# A Helical Minibinder for a Selenomonadaceae Tail Protein

The site on this Selenomonadaceae tail protein posed a problem of mixed chemistry. Nonpolar side chains lay beside carboxylates, so a binder had to cover the former without stranding the latter away from water or a polar partner.

Target sequence: MSNKYITKMGDTWDLIAFEQLGSCKYVSLLINENKDYCDTAIFSAGVTLSIPTITEKTKVENLPPWKRKQ

Starting binder, 81 residues: SRRREEYRRLAEQFPEPLEYLEFVERQYEGIPSEKLRNLRDIVEERFEIVEERYGDMPGFEEVRELLRGRIELIDRLLRRQ

This is the structural model for those sequences.
Amino acid sequence: MSNKYITKMGDTWDLIAFEQLGSCKYVSLLINENKDYCDTAIFSAGVTLSIPTITEKTKVENLPPWKRKQ
Amino acid sequence: SRRREEYRRLAEQFPEPLEYLEFVERQYEGIPSEKLRNLRDIVEERFEIVEERYGDMPGFEEVRELLRGRIELIDRLLRRQ
Repeated sequence: MSNKYITKMGDTWDLIAFEQLGSCKYVSLLINENKDYCDTAIFSAGVTLSIPTITEKTKVENLPPWKRKQ
Repeated sequence: SRRREEYRRLAEQFPEPLEYLEFVERQYEGIPSEKLRNLRDIVEERFEIVEERYGDMPGFEEVRELLRGRIELIDRLLRRQ
């Protein structure tokens, strides 16, 4: 299940990733969920974006192999 | 170099930052100077608001550097014209 986010004037992908996902390292994930806007450099207000869910599996898959469990 | 070294460190921490910077450059090419100036003002105003709100939070420094880099890119493009 993904949440919706309505942009504010002057929003950028990196800022939205930080605010909504906790880190700008998720910019590519965020853009891939919203490919219709992939060429948007700076948002106007009122654009509806889908915010992907970051799960424990996603966090674990970014760990080194010796730190992975399950 | 000096800024390039800092971006290299960010890229090591965020494997996609170099791809993101290339993406940003492509989006600004071809935008008329008047619109670029307007977009710059909008981003700067938004940035001031979020700096006041999040400026001390962990992880915001990377966002700050990317937003500064965005403004520098726009300024470089405006100087070409």

All structures and binding outcomes here were computed, not measured. Each mutant was compared with the reference, the best design up to that point. Substitutions are in the binder, and target residues are identified as such.

## Helices 3 and 4 and the acidic rim

The first mutant was Phe60Lys/Glu62Lys/Leu66Tyr/Arg70Gln. Phe60, Glu62 and Leu66 had rested on target Phe18, Cys24 and Asp14, respectively, while Arg70 touched target Thr12 and formed a salt bridge with target Asp14. Predicted binding was greatly weakened, and no reliable pose emerged. Replacing an aromatic contact with a charge may have been costly, but the substitutions could not be separated.

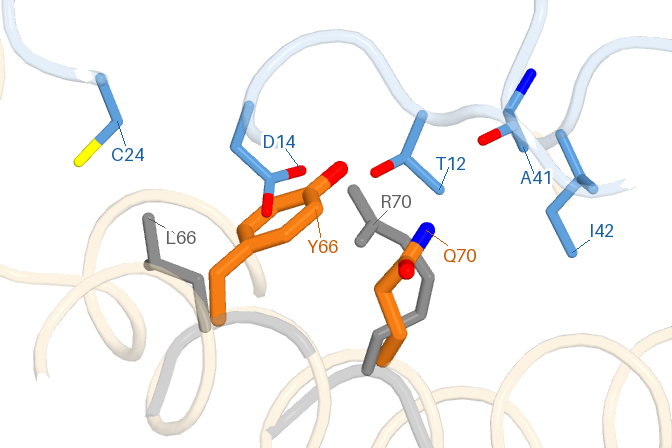
Arg70Gln and Leu66Tyr, overlaid on the reference pose near target Thr12, Asp14 and Cys24, with old side chains gray, new ones orange and target residues blue. The close-ups each come from a single predicted structure, whose polar contacts are dashed; the text follows the consensus of the predictions, so the two can differ.

In Glu16Ile/Leu39Phe/Tyr54His/Leu66Met, Glu16 had no steady partner, Leu39 met target Ile42, and Leu66 met target Asp14. Tyr54 lay against target Phe18 and Glu19, hydrogen bonding to the latter. Predicted binding was essentially unchanged. His54 preserved the tyrosine's interactions, Phe39 kept its partner, and Met66 also reached target Cys24, suggesting that the replacements did much the same jobs.

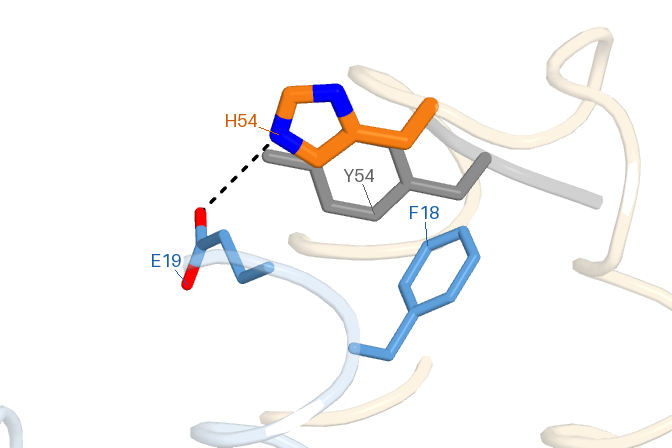
Tyr54His beside target Phe18 and Glu19.

Tyr28Phe/Val43Leu/Arg46Ala/Phe60Gly altered contacts with target Ala41 (Tyr28), Ile42 (Tyr28 and Val43) and Phe18 (Phe60). Arg46 had packed on target Lys8, Gly10 and Leu15 and formed salt bridges with target Asp11 and Glu19. The substitutions were predicted to weaken binding severely, leaving no dependable pose. Alanine cannot pair with carboxylates, and glycine both removes packing and destabilizes helices, so either could have contributed.

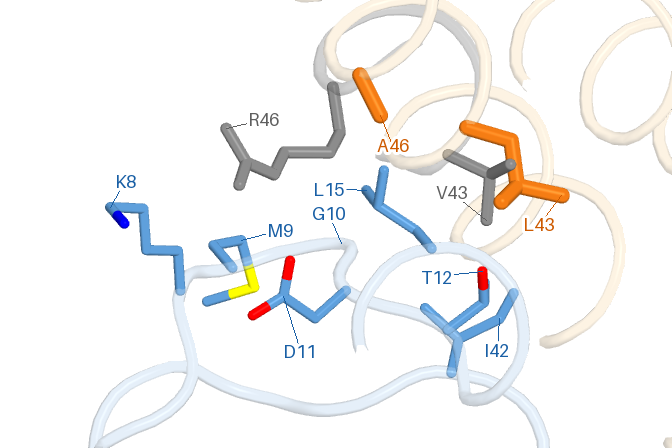
Arg46Ala and Val43Leu, overlaid on the reference pose near target Lys8, Asp11, Leu15 and Ile42.

Val63Leu lengthened a side chain that touched target Leu15, Phe18 and Cys24. It was predicted to strengthen binding and became the reference. Leucine kept those contacts and reached target Asp14, although Tyr54 lost its hydrogen bond to target Glu19. The extra carbon probably filled this largely nonpolar patch more completely.

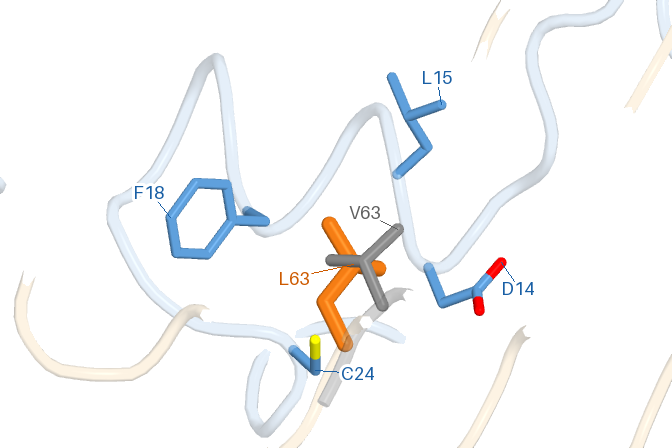
Val63Leu among target Asp14, Leu15, Phe18 and Cys24.

## Helix 2 and the surrounding contacts

Tyr20Trp/Tyr28Asp/Arg46Tyr/Leu66Val replaced Tyr20, which lay on target Trp13, Asp14 and Val27, and Tyr28, on target Ala41 and Ile42. It also changed the salt-bridging Arg46 and Leu66, now on target Asp14 and Cys24. Predicted binding weakened sharply, with no credible pose. Losing the arginine's charge and placing a carboxylate against nonpolar residues were both plausible causes.

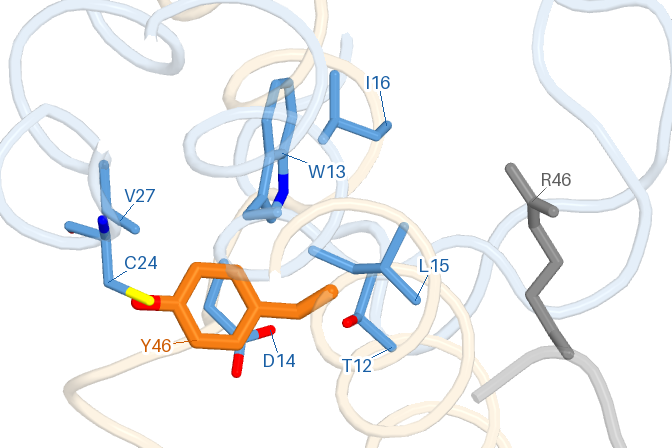
Arg46Tyr, overlaid on the reference pose, with target Thr12, Trp13, Asp14 and Leu15 among the residues drawn.

In Arg8Leu/Phe14Ile/Val50Ala/Arg70Glu, Arg8 had no regular contact, Phe14 made a backbone hydrogen bond to target Ser28, Val50 touched target Leu15, and Arg70 paired with target Asp14. This mutant was predicted to weaken binding. It docked differently, with Ala50 and Glu70 disengaged and Ile14 only grazing target Asn62 and Leu63. Repulsion between Glu70 and the aspartate may have helped displace it.

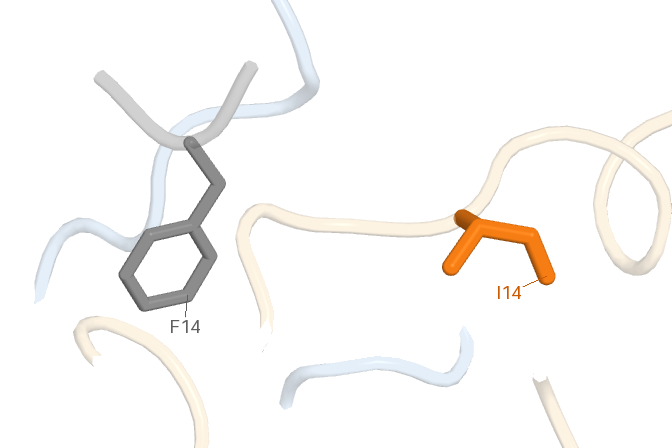
Phe14Ile, with the reference binder overlaid on the new pose and no target residue close enough to draw.

## The hydrophobic patch and helix 1

Phe23Ile/Phe47Met/Leu63Tyr/Leu66Asn changed Phe23, which brushed target Ile31 and Cys38, and Phe47, which brushed target Leu15. Both leucines had contacted target Asp14 and Cys24, and Leu63 also covered target Leu15 and Phe18. A large weakening of binding was predicted, and the binder could not be placed with confidence. Tyrosine may have been too bulky at position 63, though it was not tested alone.

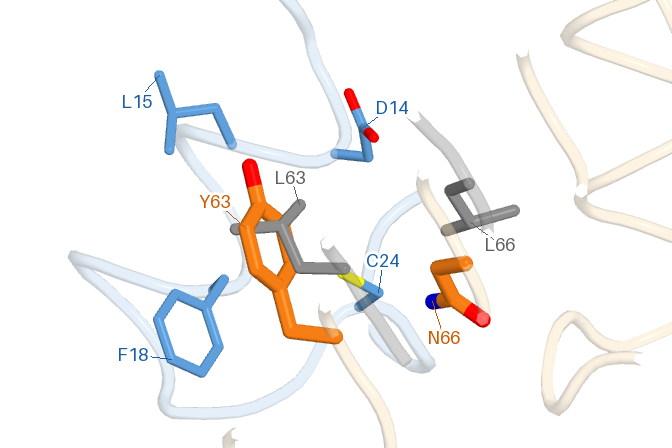
Leu63Tyr and Leu66Asn near target Asp14, Leu15, Phe18 and Cys24.

Arg8Glu/Ile42Arg/Leu63Phe changed the same leucine, along with the noncontacting Arg8 and Ile42, which touched target Met9. The prediction was for weaker binding. Arg42 still met the methionine, but Phe63 lacked the contact with target Cys24, and Tyr20 came away from target Trp13. A rigid ring may have fitted the patch less well than leucine.

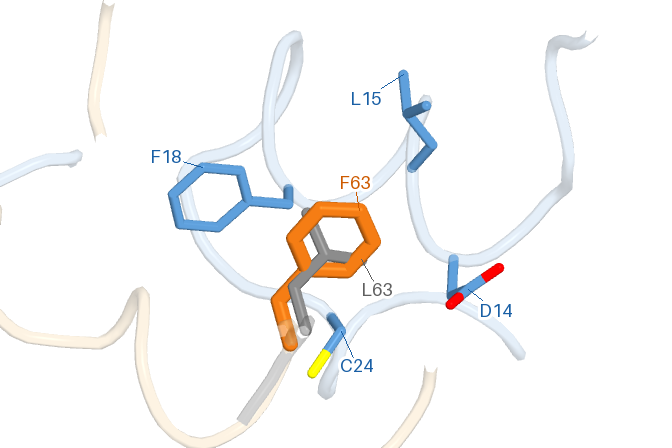
Leu63Phe with target Asp14, Leu15, Phe18 and Cys24.

Tyr7Glu replaced a helix 1 ring that leaned on target Cys38. Predicted binding stayed about level. The glutamate found no steady partner and the pose shifted, so the original contact was apparently dispensable.

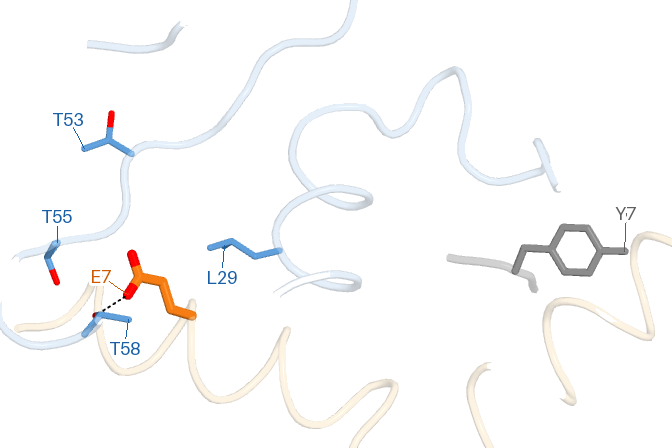
Tyr7Glu, with the reference binder overlaid on the new pose, near target Leu29, Thr53, Thr55 and Thr58.

Glu12Asp/Tyr28Lys/Met57Leu/Phe60Leu combined a change at noncontacting Glu12 with changes at residues touching target Ala41 and Ile42 (Tyr28), Trp66 (Met57) and Phe18 (Phe60). It was predicted to weaken binding drastically and gave no trustworthy pose. Lysine, like aspartate earlier, probably suited the nonpolar surface opposite position 28 poorly, but the loss of Phe60 might equally have mattered.

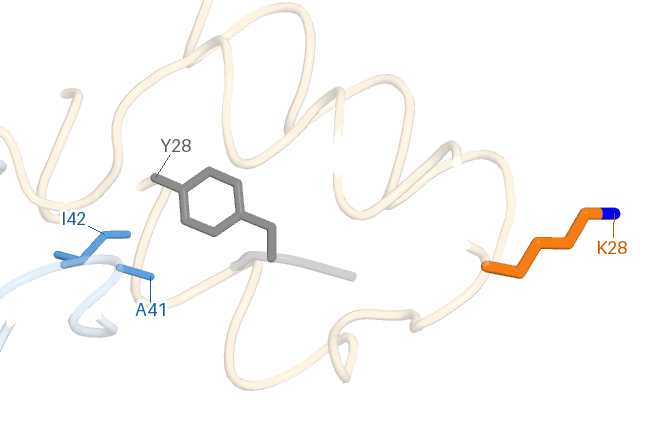
Tyr28Lys, overlaid on the reference pose beside target Ala41 and Ile42.

In Arg4Lys/Tyr7Leu/Glu12Thr/Tyr54Met, Arg4 and Glu12 had lacked stable partners, Tyr7 touched target Cys38, and Tyr54 touched target Phe18, Glu19 and Trp66. Little difference in binding was predicted. Lys4 hydrogen bonded to the backbone of target Asp36, Leu7 met target Asp39, and Arg53 paired with target Glu19, while Met54 lost the tryptophan. The contacts did not explain why these gains brought no net benefit.

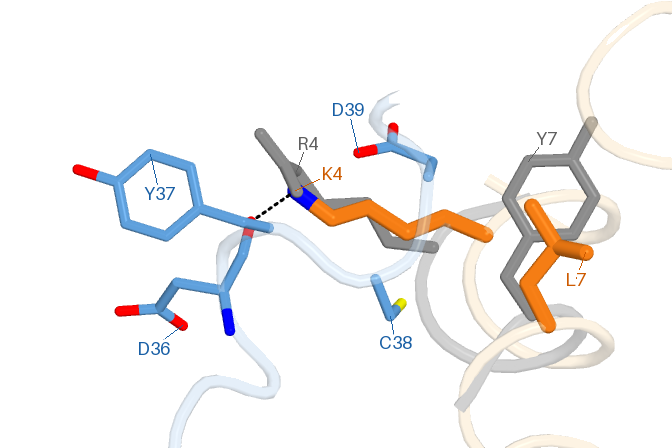
Tyr7Leu and Arg4Lys along target Asp36, Tyr37, Cys38 and Asp39.

## Around target Phe18 and Glu19

Arg8Leu/Tyr54Glu/Leu63Thr changed noncontacting Arg8 and two residues that packed on target Phe18, of which Tyr54 also adjoined target Glu19. Binding was predicted to weaken greatly, and no convincing pose was found. Glu54 would have set one carboxylate beside another, while threonine would have offered the hydrophobic patch a shorter, polar side chain.

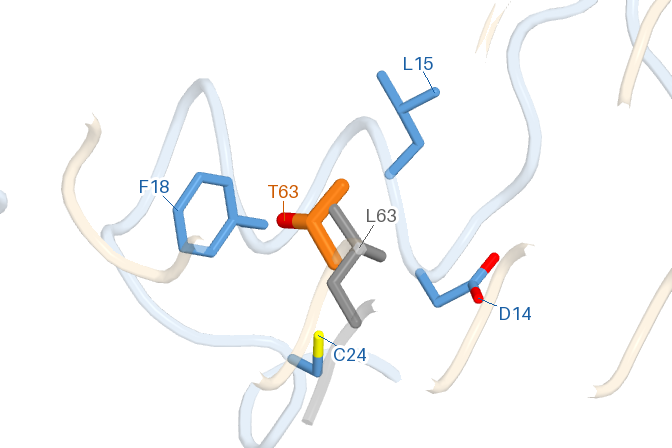
Leu63Thr, overlaid on the reference pose among target Asp14, Leu15, Phe18 and Cys24.

Phe23Arg/Arg46His/Leu63Tyr altered the light contact with target Ile31 and Cys38, the salt bridges to target Asp11 and Glu19, and the packing around target Leu15 and Phe18. Much weaker binding was predicted, again without a reliable pose. Histidine, short and mostly neutral, was unlikely to bridge both carboxylates, and Tyr63 may have crowded the patch.

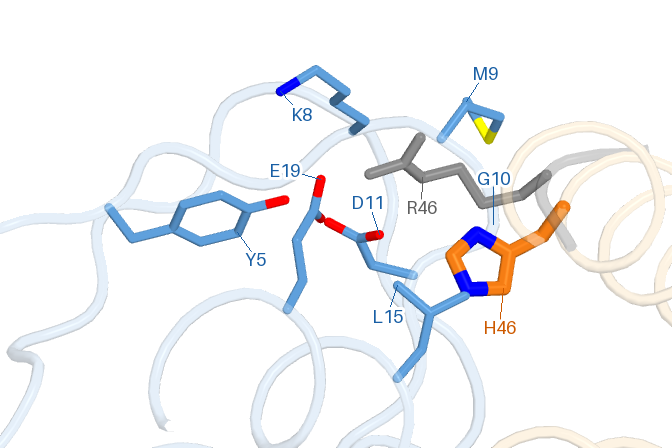
Arg46His, overlaid on the reference pose near target Tyr5, Lys8, Asp11 and Glu19.

In Tyr54Leu/Leu66Ser/Leu67Met, Tyr54 had covered target Phe18, Glu19 and Trp66, Leu66 had touched target Asp14 and Cys24, and Leu67 had no consistent contact. The mutant was predicted to strengthen binding and became the reference. Leu54 retained the tyrosine's partners, Ser66 hydrogen bonded to target Asp14, and Met67 reached target Leu15. Arg53 also paired with target Glu19. Giving the aspartate a hydroxyl partner may have helped, although no substitution could be credited individually.

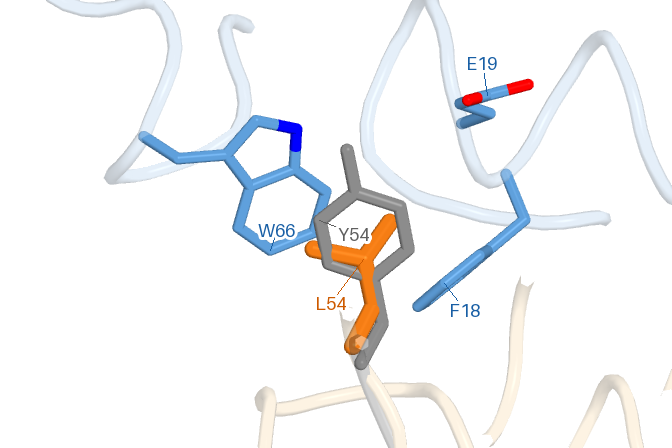
Tyr54Leu against target Phe18, Glu19 and Trp66.

## The loop at target Ala41 and Ile42

Gln27Ile/Tyr28Leu/Ile42His/Arg70Met replaced Gln27, on target Asp39 and Ala41, Tyr28, on target Ala41 and Ile42, and the binder's Ile42, on target Met9. Arg70 had touched target Thr12 and paired with target Asp14. A strengthening of binding was predicted, and this mutant became the reference. The new residues kept the packing partners, Ile27 added target Thr40, and Val24 met target Ala41. The salt bridge disappeared, as did Met67's contact, but Tyr20 hydrogen bonded to target Asp14. Aliphatic packing on the loop and this new bond may have outweighed the losses.

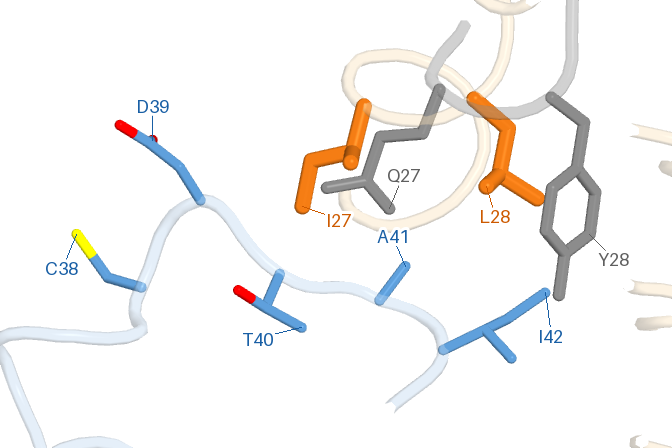
Gln27Ile and Tyr28Leu along target Asp39, Thr40, Ala41 and Ile42.

Leu39Ala shortened a side chain resting on target Ile42. Predicted binding hardly moved, and the reference was retained. Alanine still touched the isoleucine, suggesting that bulk was unnecessary here.

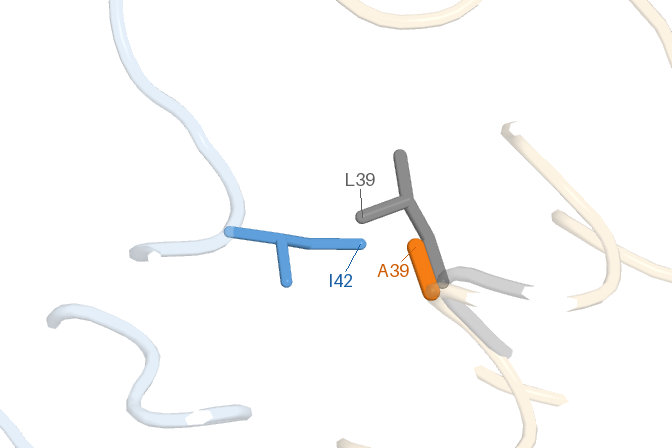
Leu39Ala beside target Ile42.

## What the site favors

The best design carried Gln27Ile/Tyr28Leu/Ile42His/Tyr54Leu/Val63Leu/Leu66Ser/Leu67Met/Arg70Met. It was predicted to bind far more strongly than the starting design, with a confidently modelled interface.

Final sequence: SRRREEYRRLAEQFPEPLEYLEFVERILEGIPSEKLRNLRDHVEERFEIVEERLGDMPGFEELRESMRGMIELIDRLLRRQ

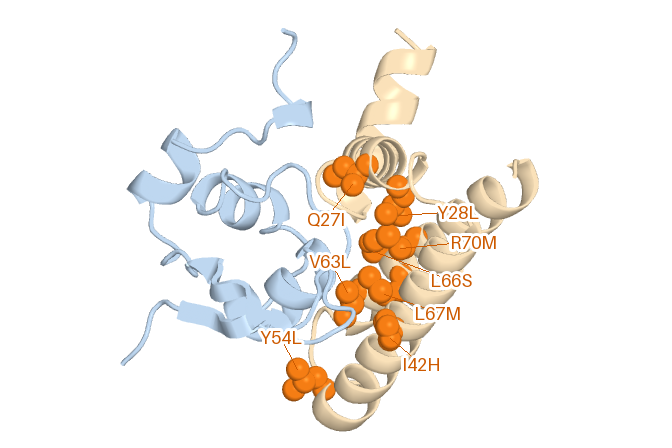
The final complex, with the target pale blue, the binder pale orange and side chains that differ from the start as orange spheres.

The predictions favored nonpolar cover for target Leu15, Phe18 and Cys24, supplied by binder Val50, Leu54, Phe60 and Leu63. Leucine at 63 was the only improvement isolated by a single substitution. Aliphatic residues at binder positions 27 and 28 appeared to suit the loop around target Ala41 and Ile42, whereas positions 7 and 39 tolerated change.

The favored design also gave the target's carboxylates polar partners: Arg46 for Asp11 and Glu19, Arg53 for Glu19, and the Tyr20 and Ser66 hydroxyls for Asp14. With those hydroxyls present, a salt bridge from position 70 was not required.

The predictions argued against replacing binder Arg46 or Phe60, against aromatic or polar residues at 63, against charge at 28, and against carboxylates at 54 or 70. These cautions remained tentative, because each came from mutants bearing several substitutions.